An antibody Fv against streptomycin 3''-adenylyltransferase

An aspartate stands out on one helix of the target, streptomycin 3''-adenylyltransferase, its negative charge set close to a leucine and a methionine on the next turn. Structures and changes in binding alike come from a prediction model's assessment of each variant's interface, and none is measured.

Target sequence: MGDERNVLLTLARMWRTLVTGEFVSKDVAADWAAARLPAIQAAVLADARETYLRGGEEDWRNRQQELQLTVSSLHDCVLMNL

Starting Fv: VH: EVQLVESGGGLVQPGGSLRLSCAASGFTVGDSAMSWVRQAPGKGLEWVSLIIDGDSRTYYADSVKGRFTISRDNSKNTLYLQMNSLRAEDTAVYYCARMRRRKRPGIEAVWGQGTLVTVSS VL: DIQMTQSPSSLSASVGDRVTITCQASQDIGKLLNWYQQKPGKAPKLLIYDATKLQTGVPSRFSGSGSGTDFTFTISSLQPEDIATYYCQQNVILHVTFGQGTKVEIK

Numbering runs sequentially along each chain and follows no antibody scheme. Binder residues carry the label VH or VL, and the incumbent is the best design so far, on which each new design is built.

At the start, the aspartate, target Asp76, forms a salt bridge with VH Arg57 and a hydrogen bond with VH Tyr59, while VH Ile52 and VL Leu94 pack against it. VH Ala33 and Ile52 rest on target Met80. CDR-H3 hydrogen-bonds to the backbone of target Leu18, Leu79 and Leu82, and VL covers a neighbouring patch around target Trp15, Val19 and Arg36.

Design 1. VH Ile52Ala with VH Asp53Thr, within CDR-H2 of the binder, is predicted to strongly disfavor binding to the target. In the incumbent, VH Ile52 packs against target Asp76 and Met80, whereas VH Asp53 only grazes target Leu79. The variant cannot be placed on the target with confidence, so it has no new contacts to read. Alanine removes most of a well-seated hydrophobic side chain, which makes it the likelier cause, but the paired substitutions cannot be separated.

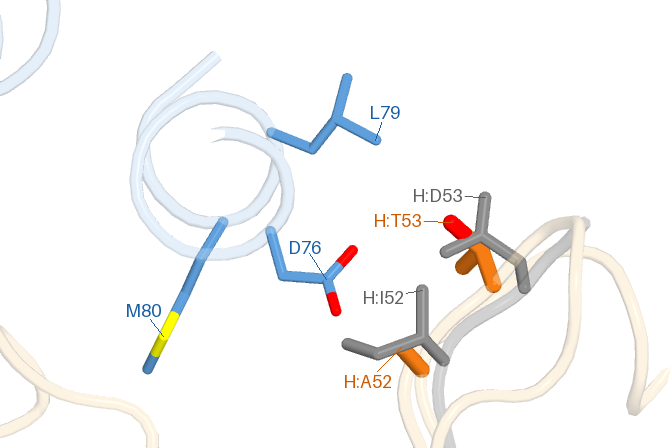
VH Ile52Ala and Asp53Thr beside target Asp76, Leu79 and Met80, with old side chains in gray, new ones in orange and target residues in blue. The close-ups each come from a single predicted structure, whose polar contacts are dashed; the text counts only contacts that most of the models share.

Design 2. Of the two, the incumbent and the VL Ile29Val variant, the better predicted binder of the target is neither. This CDR-L1 position makes only glancing contact with target Val19, before and after the side chain loses a carbon. Elsewhere, VH Arg101 comes to rest on target Met80, without apparent benefit. The substitution is not kept.

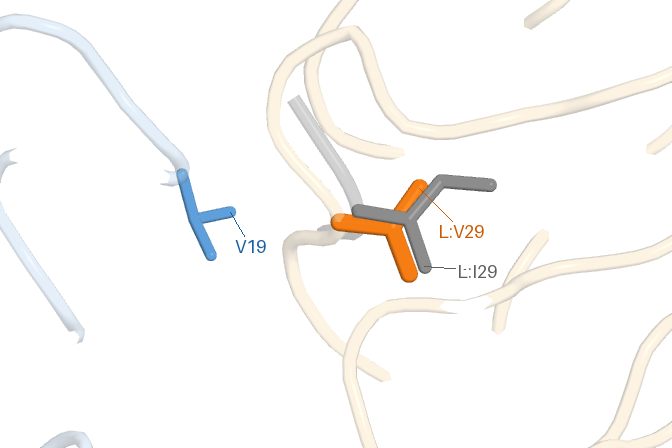
VL Ile29Val beside target Val19.

Design 3. Binding to the target is examined for VH Tyr59Leu with VL Leu94Trp, and the computed result is a large loss relative to the incumbent. Both original residues meet target Asp76: VH Tyr59 packs on it and hydrogen-bonds to it, and VL Leu94 lies across it and target Cys77. No reliable complex emerges for the variant. Leucine has no hydroxyl to offer the carboxylate, and tryptophan may be too bulky to sit against the helix. Either or both could account for the loss.

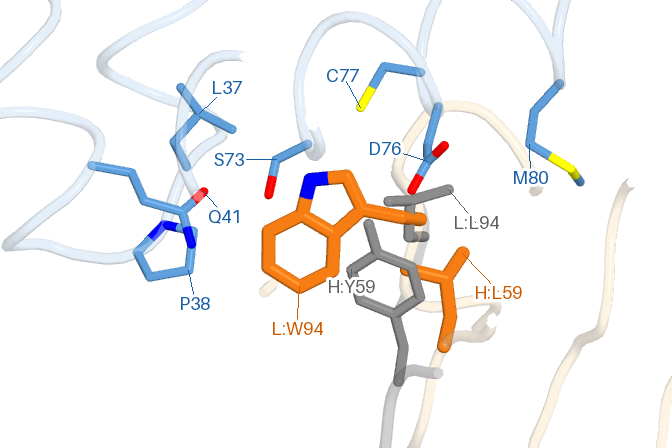
VL Leu94Trp and VH Tyr59Leu with target Leu37, Pro38, Gln41, Ser73, Asp76, Cys77 and Met80.

Design 4. Put simply, VL Ile93Gly is expected to leave this binder sticking to the target about as before. The CDR-L3 isoleucine packs on target Trp15 and Arg36, while glycine merely brushes target Trp15 and Cys77. Around it, VL Val92 gains packing on target Trp32 and a backbone hydrogen bond to target Asn81, and VL Gln27 bonds to the backbone of target Ala35. VH Arg102 loses its packing on target Asn81. These shifts may offset the missing side chain, and the incumbent stays.

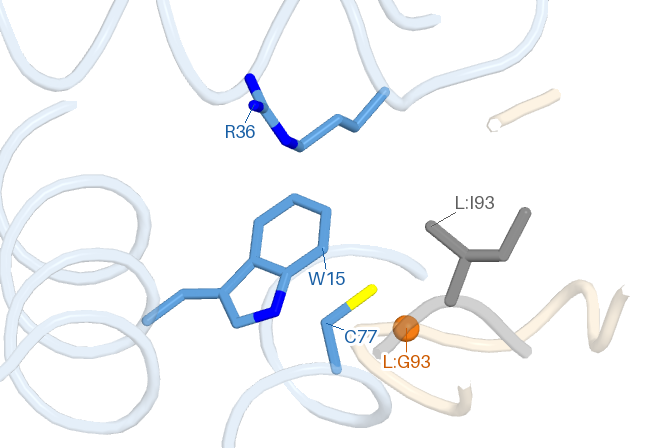
VL Ile93Gly with target Trp15, Arg36 and Cys77.

Design 5. VH Ile52Thr with VH Tyr59Trp, both in the binding region, strongly disfavors predicted binding. The variant's position on the target is too uncertain to interpret. Threonine puts a smaller, polar side chain where isoleucine covers target Asp76 and Met80. Tryptophan can donate a hydrogen bond, but from a larger ring and in a different direction from the tyrosine hydroxyl that reaches target Asp76. Both positions have now changed in an earlier design with a large loss, although neither has changed alone.

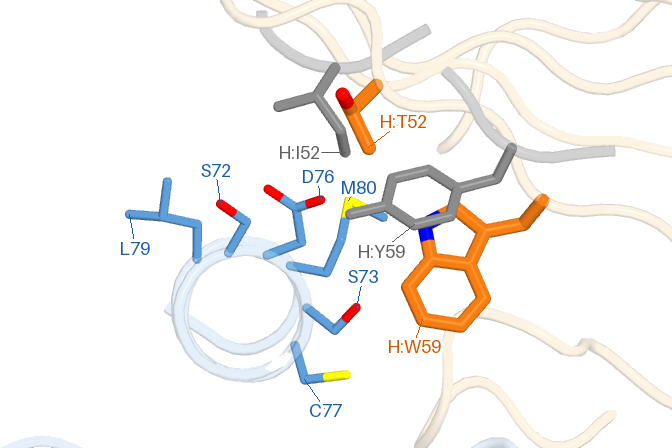
VH Tyr59Trp and Ile52Thr with target Ser72, Ser73, Asp76, Cys77, Leu79 and Met80.

Design 6. Between the incumbent and the variant carrying VH Ala33His and VH Lys103Arg, the better predicted binder is the variant. In CDR-H1, alanine reaches only target Met80, whereas histidine spans target Leu79 as well. In CDR-H3, arginine keeps the packing on target Leu82 but not the backbone-to-backbone hydrogen bond that lysine has. VH Leu50 now packs on target Met80, VH Arg102 bonds to target Asn81, and VL Gln27 bonds to the backbone of target Ala35, while VH Arg101 lets go of its packing on target Leu79. Fuller coverage of the hydrophobic pair is a plausible explanation, though credit belongs to the substitutions jointly. Both enter the new incumbent.

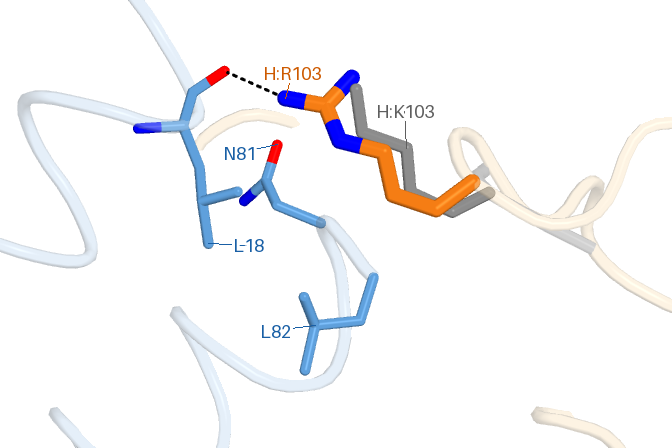
VH Lys103Arg with target Leu18, Asn81 and Leu82.

Design 7. Binding is examined for VL Ile29Val on this new background, and the predicted result is parity with the incumbent. Isoleucine and valine again just skim target Val19. The position seems too peripheral for one carbon to matter, and isoleucine stays.

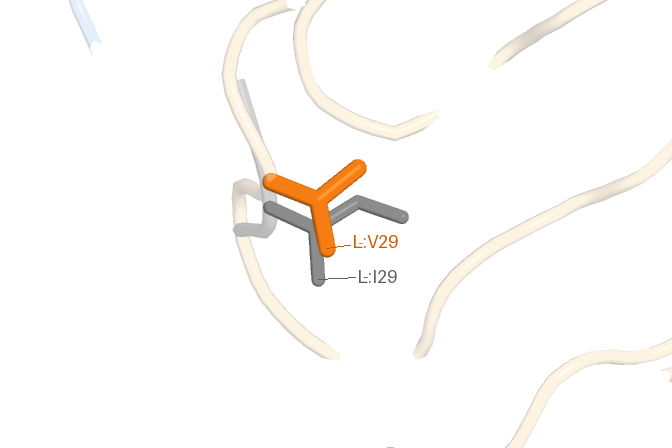
VL Ile29Val, with no target residue close enough to be drawn.

Design 8. Put simply, VH Ile52Ser makes the binder stick far less tightly in the model. The packing of isoleucine on target Asp76 and Met80 gives way to a complex that cannot be confidently modelled. Here position 52 changes alone, so this substitution is sufficient for a large loss. Together with the alanine and threonine designs, it suggests a need for hydrophobic bulk that a small hydroxyl side chain cannot meet, even beside an aspartate.

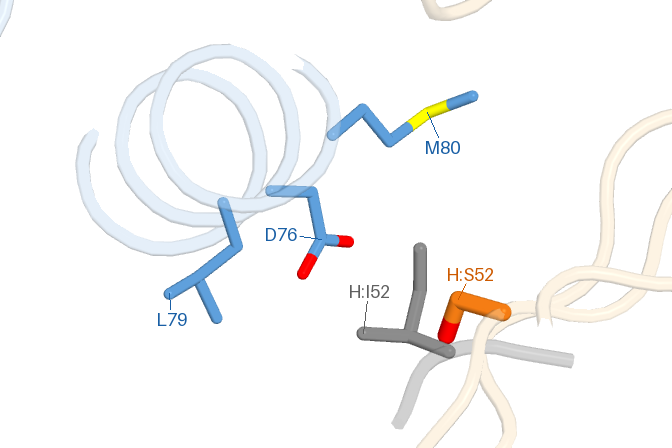
VH Ile52Ser with target Asp76, Leu79 and Met80.

Design 9. VL Gly30Lys with VL Leu94Met, in CDR-L1 and CDR-L3, is computed to strongly disfavor binding. In the incumbent, VL Gly30 lies at the fringe of target Val19, and VL Leu94 packs along target Ser73, Asp76 and Cys77. The variant finds no dependable placement. Lysine brings positive charge toward the patch that holds target Arg36, and flexible methionine may fit the helix less snugly than branched leucine. The pairing leaves both explanations open.

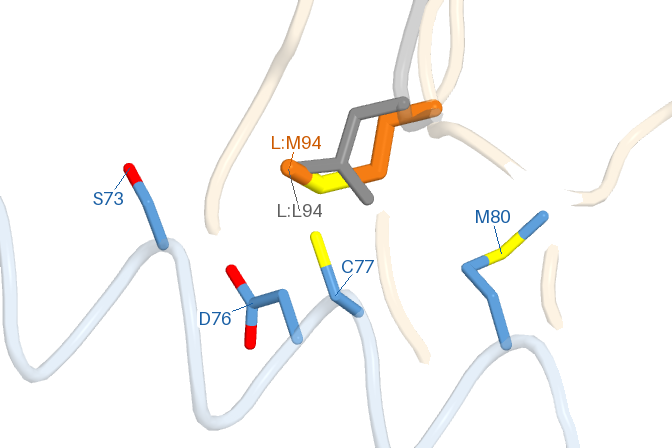
VL Leu94Met with target Ser73, Asp76, Cys77 and Met80.

Design 10. Of the incumbent and the VL Val92Ile variant, the one predicted to bind better is the variant. Valine in CDR-L3 packs on target Trp15 and Val19 and makes a backbone hydrogen bond to target Trp15. Isoleucine gives up the contacts with that tryptophan, keeps target Val19 and reaches target Trp32. The extra carbon may fill this hydrophobic patch better, although the exchange of contacts does not by itself explain the gain. VL Ile92 is carried forward.

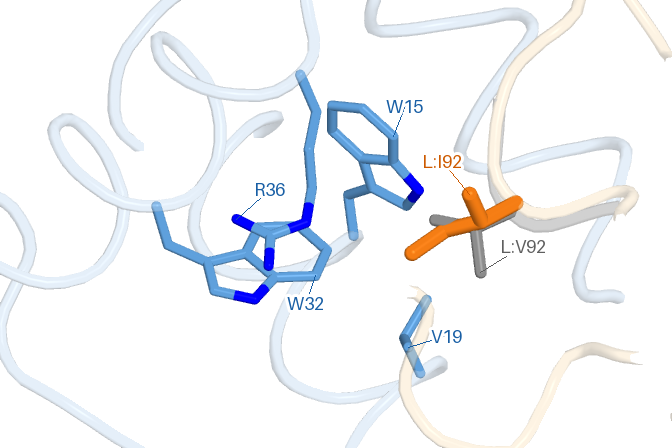
VL Val92Ile with target Trp15, Val19, Trp32 and Arg36.

Design 11. For VH Arg103Leu with VL Leu32Tyr, the modelled result is a large loss of binding relative to the incumbent. In the current complex, VH Arg103 hydrogen-bonds to the backbone of target Leu18 and Asn81, and pairs backbone to backbone with target Leu82. Leucine retains only the packing on target Leu82. Tyrosine at VL 32 rests on target Val19, as leucine does. VL Gln27 gains contact with target Arg36, VL Ile92 gains a backbone bond to target Trp15, and VH Asp55 no longer crowds the like charge of target Asp76, but none of this compensates. The missing hydrogen bonds are a reasonable suspect, and the bulkier tyrosine may also contribute.

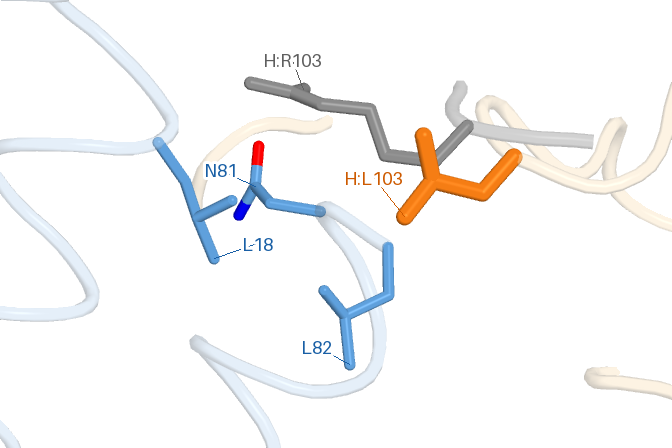
VH Arg103Leu with target Leu18, Asn81 and Leu82.

Design 12. Put simply, VH Ile52Val with VH Arg103Leu is predicted to make the binder stick less tightly. Valine still packs on target Asp76, but meets target Leu79 in place of Met80. Leucine at VH 103 keeps both the packing and the backbone bond with target Leu82, yet again lacks arginine's bonds to target Leu18 and Asn81. VH Arg102 adds a backbone bond to target Leu82, and the close approach of VH Asp55 to target Asp76 disappears. The loss is milder than with the other replacements at VH 52, consistent with valine preserving some hydrophobic bulk, but its share is unresolved. Neither substitution is kept.

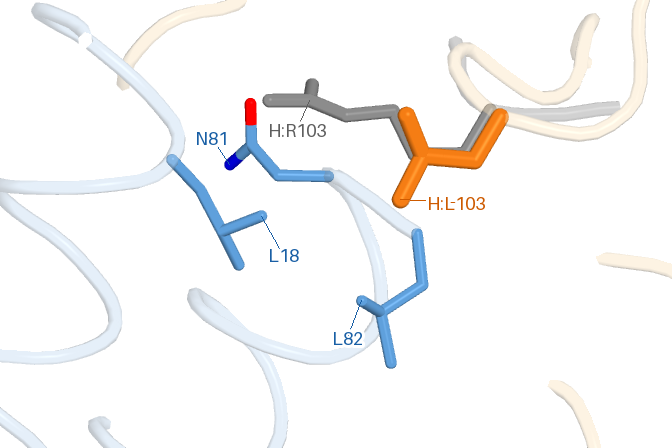
VH Arg103Leu, from the design it shares with VH Ile52Val, beside target Leu18, Asn81 and Leu82.

Design 13. VH Gly54Glu with VH Asp55Ser, within CDR-H2, favors predicted binding to the target. VH Asp55 holds a negative charge close to target Asp76, and serine replaces that likely repulsion with a hydrogen bond. Glycine has no steady contact, whereas glutamate packs on target Leu79. VH Ile52 also extends its packing to target Leu79, and VH Arg102 gains a backbone bond to target Leu82. In effect, the loop's acidic group moves one position along and a donor takes its place. That probably underlies the gain, though neither change is isolated, and both join the incumbent.

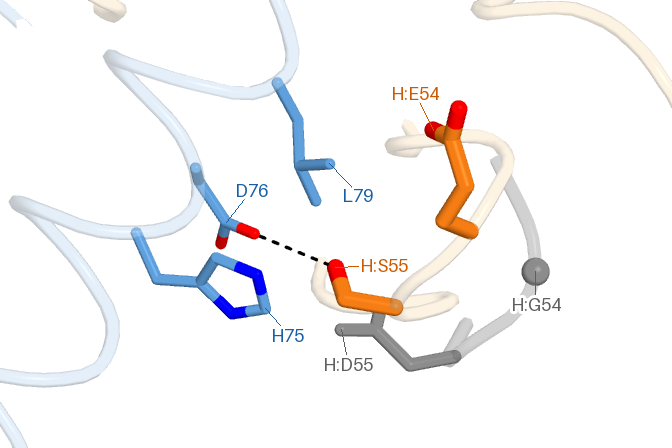
VH Asp55Ser and Gly54Glu with target His75, Asp76 and Leu79.

Design 14. Of the incumbent and the VL Gly30Glu variant, the better computed binder is the variant. Glycine makes no lasting contact here. Glutamate lays its side chain on target Val19 and Thr20, hydrogen-bonds to target Trp32 and forms a salt bridge with target Arg36. VL Ile92 also packs on target Arg36, and VL Gln27 bonds to the backbone of target Ala35. This single substitution appears to suit both the shape and the charge of the patch, a reading that also fits the loss in design 9, where lysine is one of the changes. VL Glu30 is kept.

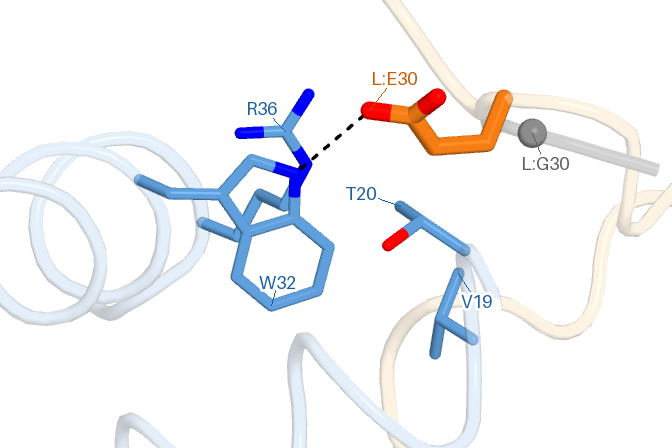
VL Gly30Glu with target Val19, Thr20, Trp32 and Arg36.

Design 15. Binding to the target is examined for VH Leu50Phe, and the prediction is parity with the incumbent. Either side chain at this CDR-H2 position packs on target Met80. With phenylalanine, VL Leu94 gains packing on target Ser73, while VH His33 loses its packing on target Leu79. The ring seems to be accommodated without net benefit, so leucine remains.

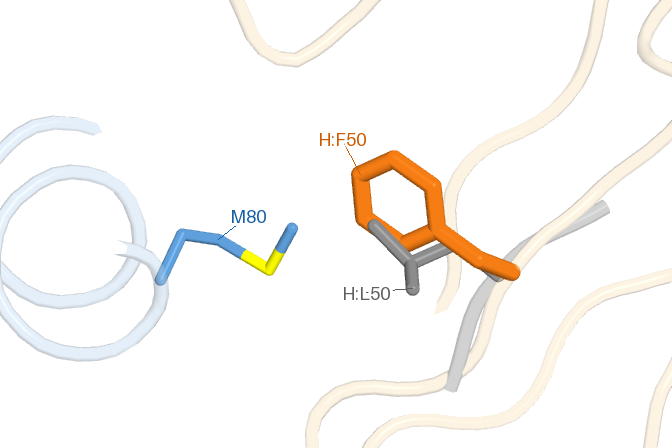
VH Leu50Phe beside target Met80.

The best design overall is design 14. It carries VH Ala33His, Gly54Glu, Asp55Ser and Lys103Arg, with VL Gly30Glu and Val92Ile. Its interface is modelled with confidence, and it is predicted to bind far better than the starting Fv.

Final Fv: VH: EVQLVESGGGLVQPGGSLRLSCAASGFTVGDSHMSWVRQAPGKGLEWVSLIIDESSRTYYADSVKGRFTISRDNSKNTLYLQMNSLRAEDTAVYYCARMRRRRRPGIEAVWGQGTLVTVSS VL: DIQMTQSPSSLSASVGDRVTITCQASQDIEKLLNWYQQKPGKAPKLLIYDATKLQTGVPSRFSGSGSGTDFTFTISSLQPEDIATYYCQQNIILHVTFGQGTKVEIK

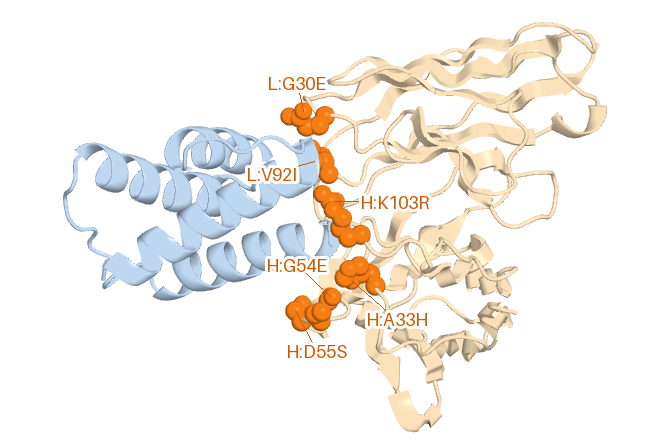
The whole final complex, with the target in pale blue, the binder in pale orange and the side chains that differ from the start as orange spheres.

The predictions favor a binder that surrounds target Asp76 with hydrogen-bond donors and positive charge, supplied here by VH Ser55, Arg57 and Tyr59, with VL Leu94 packed alongside. Target Leu79 and Met80 call for close packing, with the clearest evidence for isoleucine at VH 52, supported by VH His33, Leu50, Glu54 and Met99. The backbone of target Leu18, Asn81 and Leu82 suits long donors such as the arginines at VH 101 to 103. Around target Val19, Trp32 and Arg36, the predictions prefer glutamate at VL 30 and isoleucine at VL 92, which ends up against target Arg36, while VL Leu32 covers target Val19.

They argue most directly against a small polar residue at VH 52. On the weaker evidence of paired substitutions, they also discourage an acid at VH 55, lysine at VL 30, leucine at VH 103, and replacing VH Tyr59 or VL Leu94. Valine at VL 29, glycine at VL 93 and phenylalanine at VH 50 are tolerated but bring no predicted gain.